# Reshaping an antibody Fv against CA_C3711

A lysine at the end of a helix stands out on the target, the uncharacterized protein CA_C3711 from Clostridium acetobutylicum. Hydrophobic residues line the helix and neighbouring strands, and a loop beginning with two glycines follows it.

Target: MSERIDISIELNGQQLDFCIPTEITMGRFTELMHQVLKGGVMPQNWTLKLKDKNIKVDDTDLIKELPIGSGDVFCILPTQERQENLNENI

Starting Fv: VH: QVQLVQSGAEVKKPGASVKVSCKGSGYTFTDYYMHWVRQAPGQRLEWIGEIYPGDGEPKYNQKFKGRVTLTVDISASTAYMELSSLRSEDTAVYYCARLYGTVPPGNNKAIWGQGTLVTVSS VL: DVVMTQSPLSLPVTPGEPASISCRSSQSLLLEIGITLLNWYLQKPGQSPQLLIYGASNRASGVPDRFSGSGSGTDFTLKISRVEAEDVGVYYCMQGKELPYTFGQGTKVEIK

Backbone model:
Amino acid sequence: MSERIDISIELNGQQLDFCIPTEITMGRFTELMHQVLKGGVMPQNWTLKLKDKNIKVDDTDLIKELPIGSGDVFCILPTQERQENLNENI
Amino acid sequence: QVQLVQSGAEVKKPGASVKVSCKGSGYTFTDYYMHWVRQAPGQRLEWIGEIYPGDGEPKYNQKFKGRVTLTVDISASTAYMELSSLRSEDTAVYYCARLYGTVPPGNNKAIWGQGTLVTVSS
Amino acid sequence: DVVMTQSPLSLPVTPGEPASISCRSSQSLLLEIGITLLNWYLQKPGQSPQLLIYGASNRASGVPDRFSGSGSGTDFTLKISRVEAEDVGVYYCMQGKELPYTFGQGTKVEIK
Repeated sequence: MSERIDISIELNGQQLDFCIPTEITMGRFTELMHQVLKGGVMPQNWTLKLKDKNIKVDDTDLIKELPIGSGDVFCILPTQERQENLNENI
Repeated sequence: QVQLVQSGAEVKKPGASVKVSCKGSGYTFTDYYMHWVRQAPGQRLEWIGEIYPGDGEPKYNQKFKGRVTLTVDISASTAYMELSSLRSEDTAVYYCARLYGTVPPGNNKAIWGQGTLVTVSS
Repeated sequence: DVVMTQSPLSLPVTPGEPASISCRSSQSLLLEIGITLLNWYLQKPGQSPQLLIYGASNRASGVPDRFSGSGSGTDFTLKISRVEAEDVGVYYCMQGKELPYTFGQGTKVEIK
């Protein structure tokens, strides 16, 4: 069926391991992480960012179409308001 | 020691309201959802709703919509459940709880309060 | 609402012998990421419920090895490999996938 990859979420100094399908969107993956990690130590508004890979990811992107594979680690980031924190400010 | 300590038993008449408190200690109160669950005599556990203290945003079992209000007081590390328009069927033990453990155990323990008996009788 | 059905509802056991409790959900509790949102709780006489198993098969902290959970999708089993007197009480399964969260009817385990 769909290919699966083994990835990790970095949370509270630990890496939590998951085997996920690659035929889901980043948005769906983030929703699943919110559901599973409910009650953990994290802000209410957050998203996932690849650790050590500086790529731009959109919620509608399929994981299989991104440079994401087994062994990749995601960090949890607070979701910033889109008009805030332009890098060119100071 | 993570603890949830609830307010004492209440006796109410039909049509009244009750407000049960749940004080959390031994952990960062704003980091975990607080759930409310009840158990009528001889019946199964029934989920009432949840609230995330970090933003004060509740979600409710639709069975109780319009009659239940969940709130938090962050400065007192206390959650509240208020149930209005009480009926005899609302006689139950009411629990606050951190229901959900994370996939790896350890950081996010499920903890229940001691329960608060609410008796509704005419 | 997701309906949770337990069997048996009453389970008299002899100390030292195994016990098995079934829980069935009206829809799959399996998420796309391979996590199953099914918990087991024990309510001992006069006490609040306590978590035994989360994610269908993971023992909560401090839960003895004699407790194990299995199953995925819609059919789940809690096993006690060797029942002890302290294991008496009512066992509940709970689904955490869909709001409202729902519990089974409970299985009362008692020593015969």

All structures and binding outcomes here come from computation, not experiment. Numbering is sequential along each chain, and binder residues are marked VH or VL.

At the start, that lysine, target K38, forms a salt bridge with VH E50, hydrogen-bonds to VL Y101 and rests against VH Y33. CDR-L1 covers the helix and strands, while CDR-H1 meets the loop.

## Design 1: VH D31K

VH D31, in CDR-H1, lies against target V41. With the starting Fv as the baseline, the swap to lysine probably lowers predicted affinity. The lysine only grazes target V41 and P43, while target K38 loses its hydrogen bond to VL Y101 and has the positive VH K59 nearby. That disturbance may be the cost. The start remains the working design.

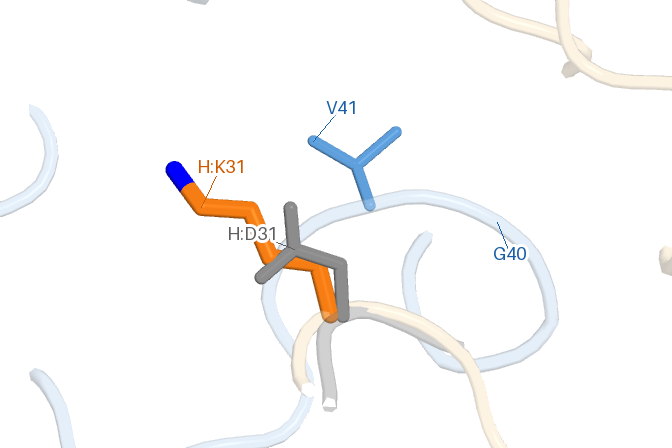
VH D31K beside target G40 and V41, with the old side chain gray, the new one orange and target residues blue. These views use one predicted model apiece and draw its polar contacts as dashes; a bond that most other predictions lack is treated as absent in the text.

## Design 2: VL I33L

VL I33, in CDR-L1, sits between target strand residues F18 and I20 and helix residues L32, M33 and V36. Predicted affinity after the swap to leucine: greatly reduced. No reliable pose emerges, so contacts cannot be compared. Leucine matches isoleucine in size but branches differently, which suggests that shape matters here. The swap is dropped.

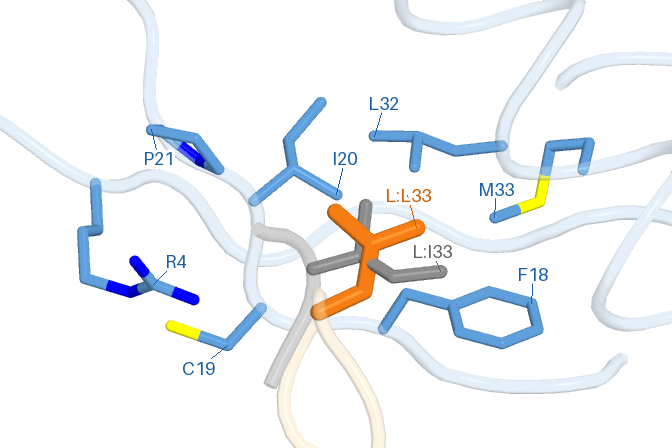
VL I33L among target F18, I20, L32 and M33.

## Design 3: VL L31Q

VL L31, also in CDR-L1, leans on target helix residues L32 and Q35. Glutamine versus the working design, in modelled binding: advantage to the working design. The amide hydrogen-bonds to target Q35 and the L32 backbone, and the pose shifts. These bonds may not repay the cost of taking a polar group out of water. Leucine stays.

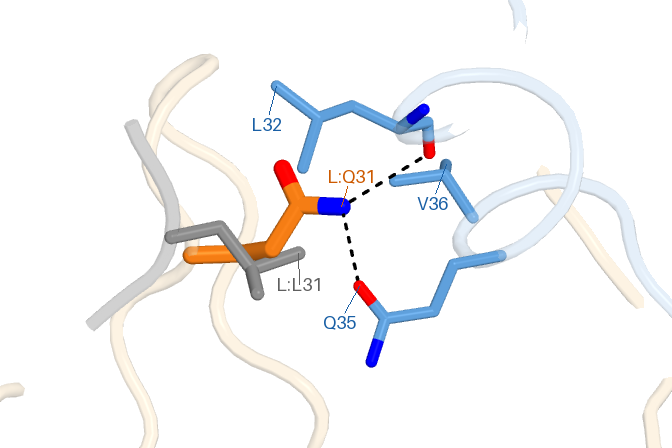
VL L31Q with target L32, Q35 and V36.

## Design 4: VH G101L

VH G101, in CDR-H3, has no lasting contact with the target. What leucine does to predicted binding, relative to the working design, is improve it. It makes no steady contact either, so contacts do not explain the gain, although replacing glycine could restrain the loop. VH G101L is carried forward.

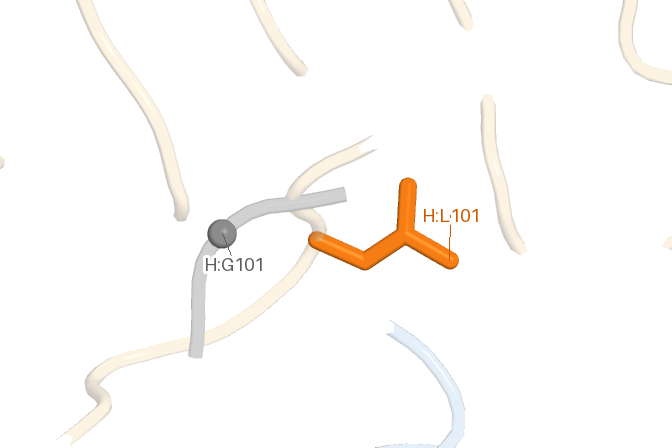
VH G101L, with the old binder laid onto the new pose and no target residue close enough to draw.

## Design 5: VH T102P

VH T102, next along CDR-H3, touches target V36 and hydrogen-bonds to its backbone. The proline variant is set against the working design, and its computed binding is about the same. Proline keeps the touch but loses the bond, perhaps offset by new packing of VH L101 on target L37 and K38 and of VH V103 on target V36. Threonine stays.

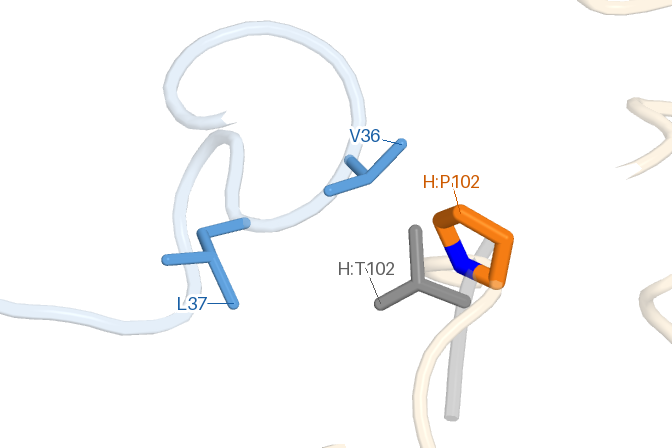
VH T102P beside target V36 and L37.

## Design 6: VH Y32T

VH Y32, in CDR-H1, now rests on target G40. With threonine in its place, the variant is predicted to bind slightly more strongly than the working design. Threonine only brushes target G39 and G40, and a smaller side chain may let the two loops settle together more easily. VH Y32T is kept.

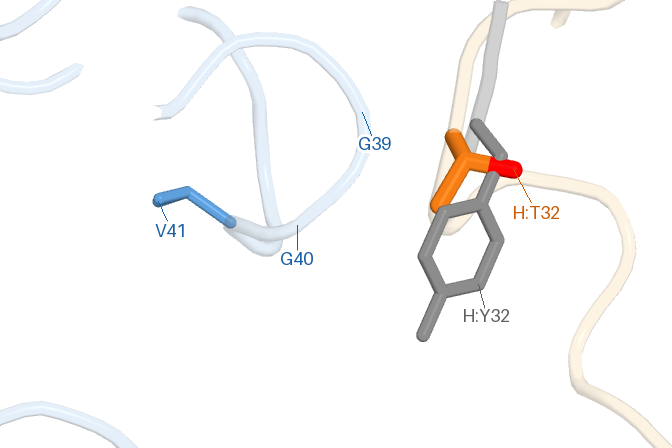
VH Y32T facing target G39, G40 and V41.

## Design 7: VL I33E

VL I33 still nestles among target F18, I20, L32, M33 and V36. With the working design as the baseline, glutamate sharply lowers predicted affinity. The complex has no dependable pose, plausibly because burying a charge among hydrocarbon side chains is so costly. Isoleucine stays.

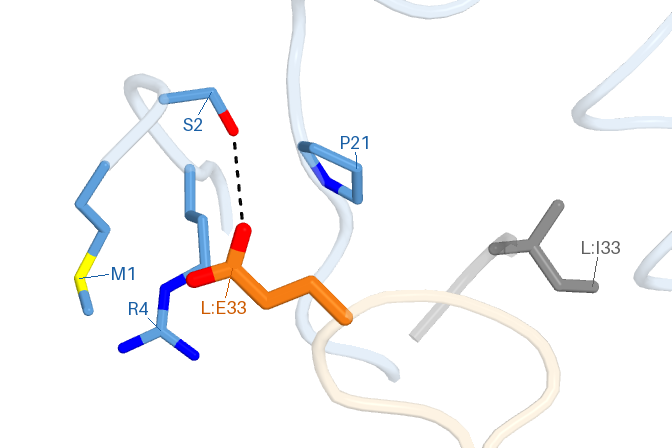
VL I33E, with the old binder laid onto the new pose, near target M1, S2, R4 and P21.

## Design 8: VH D31K

With VH Y32T/G101L in place, VH D31 touches target M42. Expected affinity after the swap to lysine: essentially unchanged. Lysine contacts target V41 and M42 and pairs backbone to backbone with the latter, which also gains a hydrogen bond from VH Y52. VH Y33 loses target Q44, possibly cancelling the benefit. The swap is not adopted here.

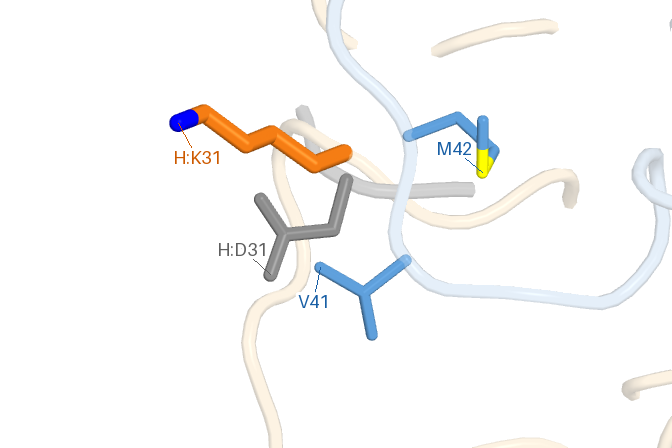
VH D31K alongside target V41 and M42.

## Design 9: VH G106S

VH G106, in CDR-H3, just reaches target strand residue Q14. Serine versus the working design, in predicted binding: a tie. Serine hydrogen-bonds to target Q14 through both backbone and side chain, but VL Y101 loses its bond to target K38. One polar interaction seems to be traded for another. Glycine stays.

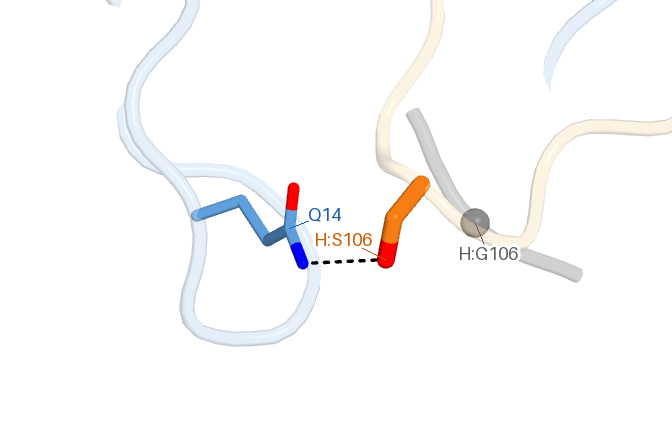
VH G106S next to target Q14.

## Design 10: VH T32Y/Y33W

In CDR-H1, VH T32 skims target G39 and G40, and VH Y33 lies against target K38 and Q44. What this pair does to computed binding, relative to the working design, is reduce it. The restored tyrosine meets target G39, and the tryptophan covers target K38 and P43. Undoing Design 6 may contribute, as may the larger ring, but their shares are unclear. Neither is kept.

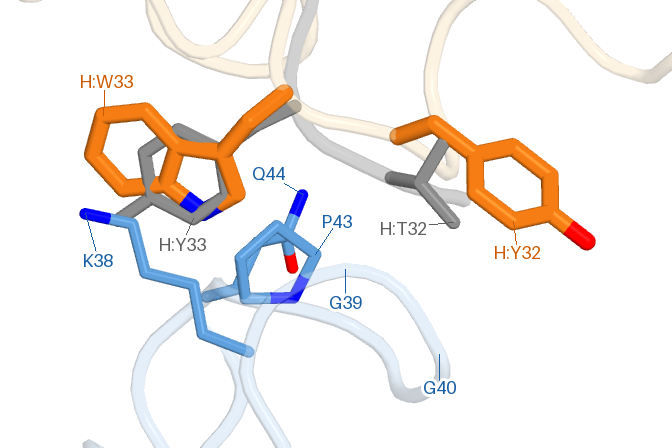
VH T32Y/Y33W with target K38, G39, G40, P43 and Q44.

## Design 11: VH D31K/VL G34E

VH D31 touches target M42, while VL G34, in CDR-L1, scarcely reaches target strand residue R4. Set against the working design, the double variant shows superior predicted binding. The lysine repeats its contacts from Design 8. The glutamate lies against target R4 and C19 and forms a salt bridge with the arginine. Since lysine alone ties on this background, the glutamate appears to tip the balance, likely through charge pairing. Both swaps are carried forward.

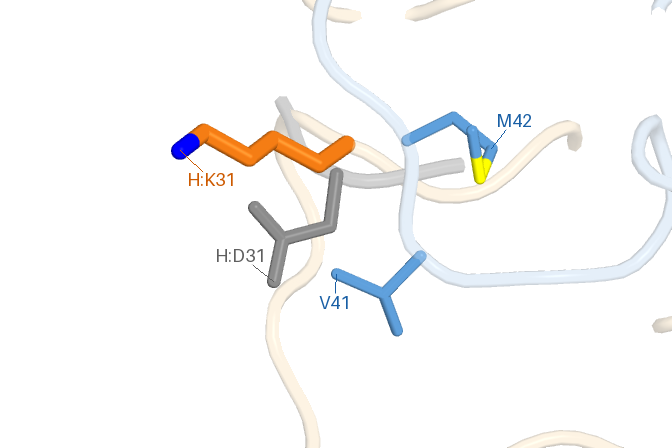
The VH D31K swap beside target V41 and M42.

## Design 12: VL I33M

VL I33 occupies the patch formed by target F18, I20, L32, M33 and V36. The methionine variant is modelled to bind far less strongly than the working design. It reaches the same residues, so its contacts do not explain the drop, although VH loses some packing on the target loop. Together with leucine and glutamate, this suggests a need for isoleucine's compact, beta-branched hydrophobic shape. The swap is dropped.

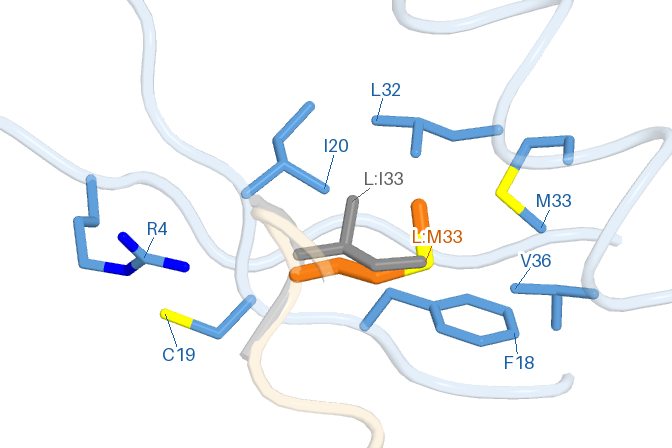
VL I33M among target F18, I20, L32, M33 and V36.

## Design 13: VL K97L

VL K97, in CDR-L3, hydrogen-bonds through its backbone to target Q35. Compared with the working design, leucine keeps predicted affinity at baseline. The bond survives, presumably because it needs no particular side chain. Elsewhere, VH gains hydrogen bonds while CDR-L1 sheds some packing. Lysine stays.

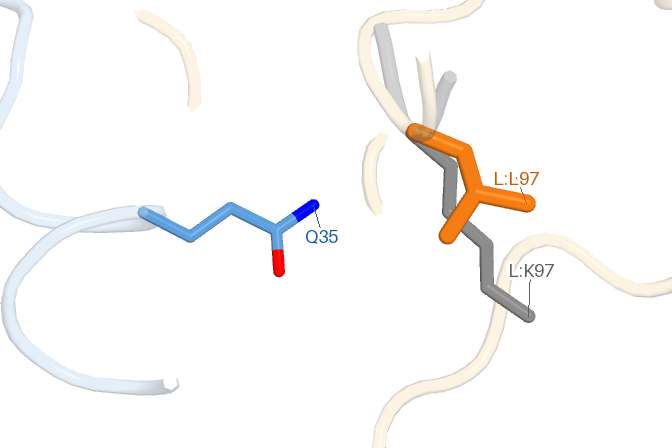
VL K97L near target Q35.

## Design 14: VH K31D

VH K31 lies along target V41 and M42, with a backbone bond to the latter. Computed affinity after the return to aspartate: reduced. Aspartate only skims target G39 through M42, and VH Y52 loses its bonds to the target backbone. The longer lysine may help seat this loop, though Designs 1 and 8 indicate that its value depends on the surrounding sequence. Lysine is retained.

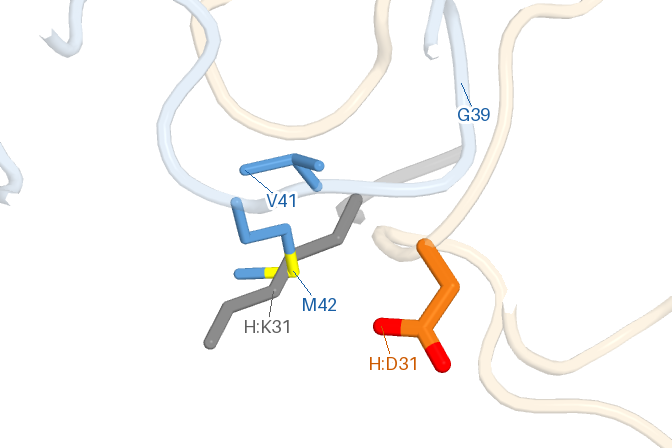
VH K31D opposite target G39, V41 and M42.

## Design 15: VH L99Y/VL L31T

VH L99, in CDR-H3, grazes target G39, and VL L31 rests on target L32 and Q35. The pair versus the working design, in predicted binding: a large advantage to the working design. Tyrosine presses on target G39 and G40 and bonds to the G39 backbone, while threonine keeps target L32 but loses Q35. Crowding at the loop or thinner cover of the helix could be responsible. Both swaps are dropped.

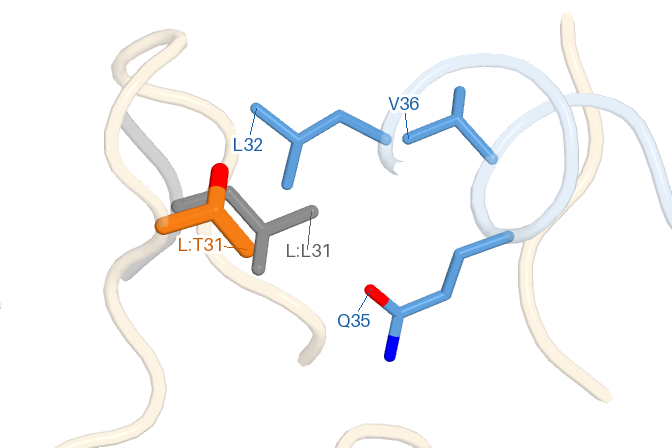
The VL L31T swap with target L32, Q35 and V36.

## Design 16: VH G54Y/VL L31I

VH G54, in CDR-H2, lightly touches target Q44, and VL L31 spans target L32 and Q35. The modelled effect of the pair, relative to the working design, is to reduce binding. Tyrosine contacts target Q44 and hydrogen-bonds to target N87, but isoleucine misses target Q35, and VH K31 loses its packing on target V41 and M42. Either loss could matter, and neither swap is isolated. The working design stands.

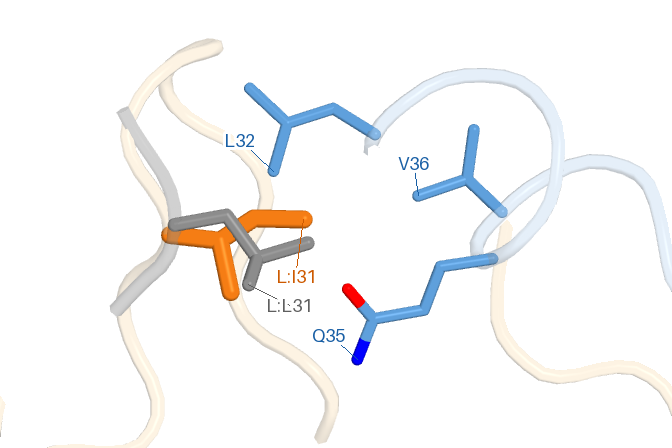
The VL L31I swap beside target L32, Q35 and V36.

## Design 17: VH T102M

VH T102 sits against target V36. The methionine variant is set against the working design, and its predicted binding is indistinguishable. Methionine keeps that contact and adds a backbone-to-backbone bond, while VL I35 loses its hold on target V36. As with proline, the side chain here seems to contribute little. The swap is not kept.

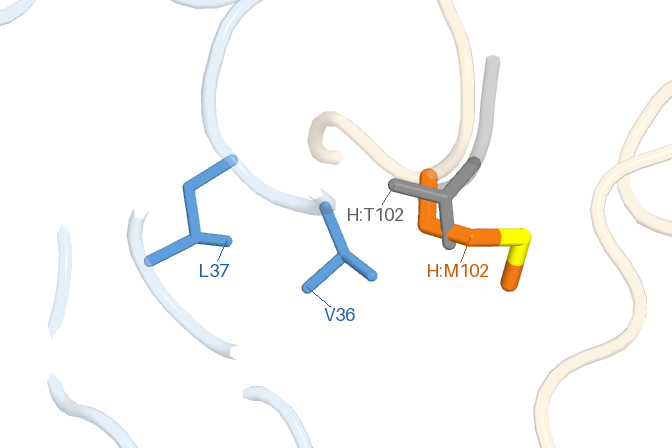
VH T102M next to target V36 and L37.

## Design 18: VL E34W

VL E34 touches target R4 and C19 and pairs with the arginine's charge. The tryptophan variant is expected to bind less strongly than the working design. It touches both residues but cannot form the salt bridge, which suggests that charge is what makes glutamate useful. Acidic VH residues also come near target E84 and E88, perhaps adding repulsion. Glutamate stays.

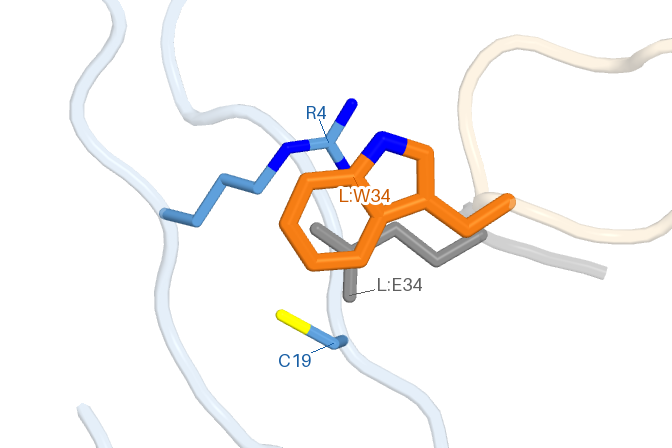
VL E34W with target R4 and C19.

## Design 19: VH T102G

VH T102 again starts in contact with target V36. With the working design as the baseline, glycine slightly raises predicted affinity. It makes no steady target contact, so contacts leave the gain unexplained. Given the ties with proline and methionine, a side chain seems dispensable, and glycine may let CDR-H3 relax. VH T102G is kept.

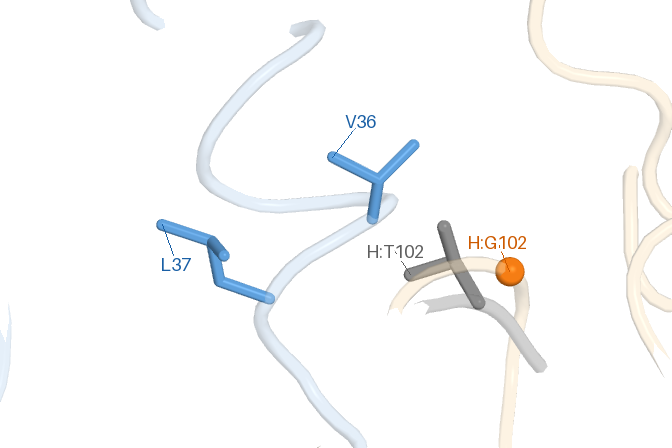
VH T102G near target V36 and L37.

## The overall best design

The best design carries VH D31K/Y32T/G101L/T102G and VL G34E. It is predicted to bind far better than the start, with a confidently modelled interface.

Final Fv: VH: QVQLVQSGAEVKKPGASVKVSCKGSGYTFTKTYMHWVRQAPGQRLEWIGEIYPGDGEPKYNQKFKGRVTLTVDISASTAYMELSSLRSEDTAVYYCARLYLGVPPGNNKAIWGQGTLVTVSS VL: DVVMTQSPLSLPVTPGEPASISCRSSQSLLLEIEITLLNWYLQKPGQSPQLLIYGASNRASGVPDRFSGSGSGTDFTLKISRVEAEDVGVYYCMQGKELPYTFGQGTKVEIK

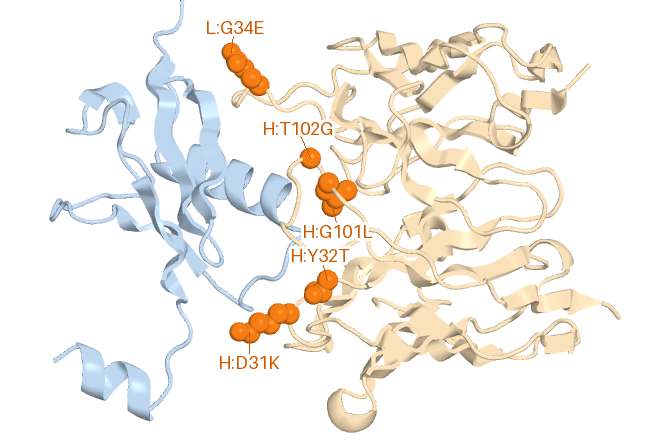
The whole final complex, with the target pale blue, the binder pale orange and side chains that differ from the start as orange spheres.

## What this target wants

The predictions favor a closely fitted CDR-L1 across the target's helix and strands. Isoleucine at VL 33 is the clearest preference, since leucine, methionine and glutamate all fare far worse. Leucine is favored at VL 31, against target L32 and Q35, although only glutamine is tested there alone. Beside this hydrophobic centre, acids meet arginines: VL E34 pairs with target R4, and the unvaried VL E32 with target R28.

Target K38 stays held by VH E50, VH Y33 and VL Y101, a setting of acid and aromatic rings that suits a lysine. Along the target loop, the predictions slightly favor the smaller threonine at VH 32, and favor lysine at VH 31 once VH Y32T/G101L and VL G34E are present. In CDR-H3 they favor leucine at VH 101, which ends up against target K38, and marginally glycine at VH 102, with VH V103 covering target L16, F18 and V36.

They argue against replacing VL I33, trading the VL E34 charge for bulk, or counting on extra hydrogen bonds, which repeatedly appear here without any gain in predicted binding.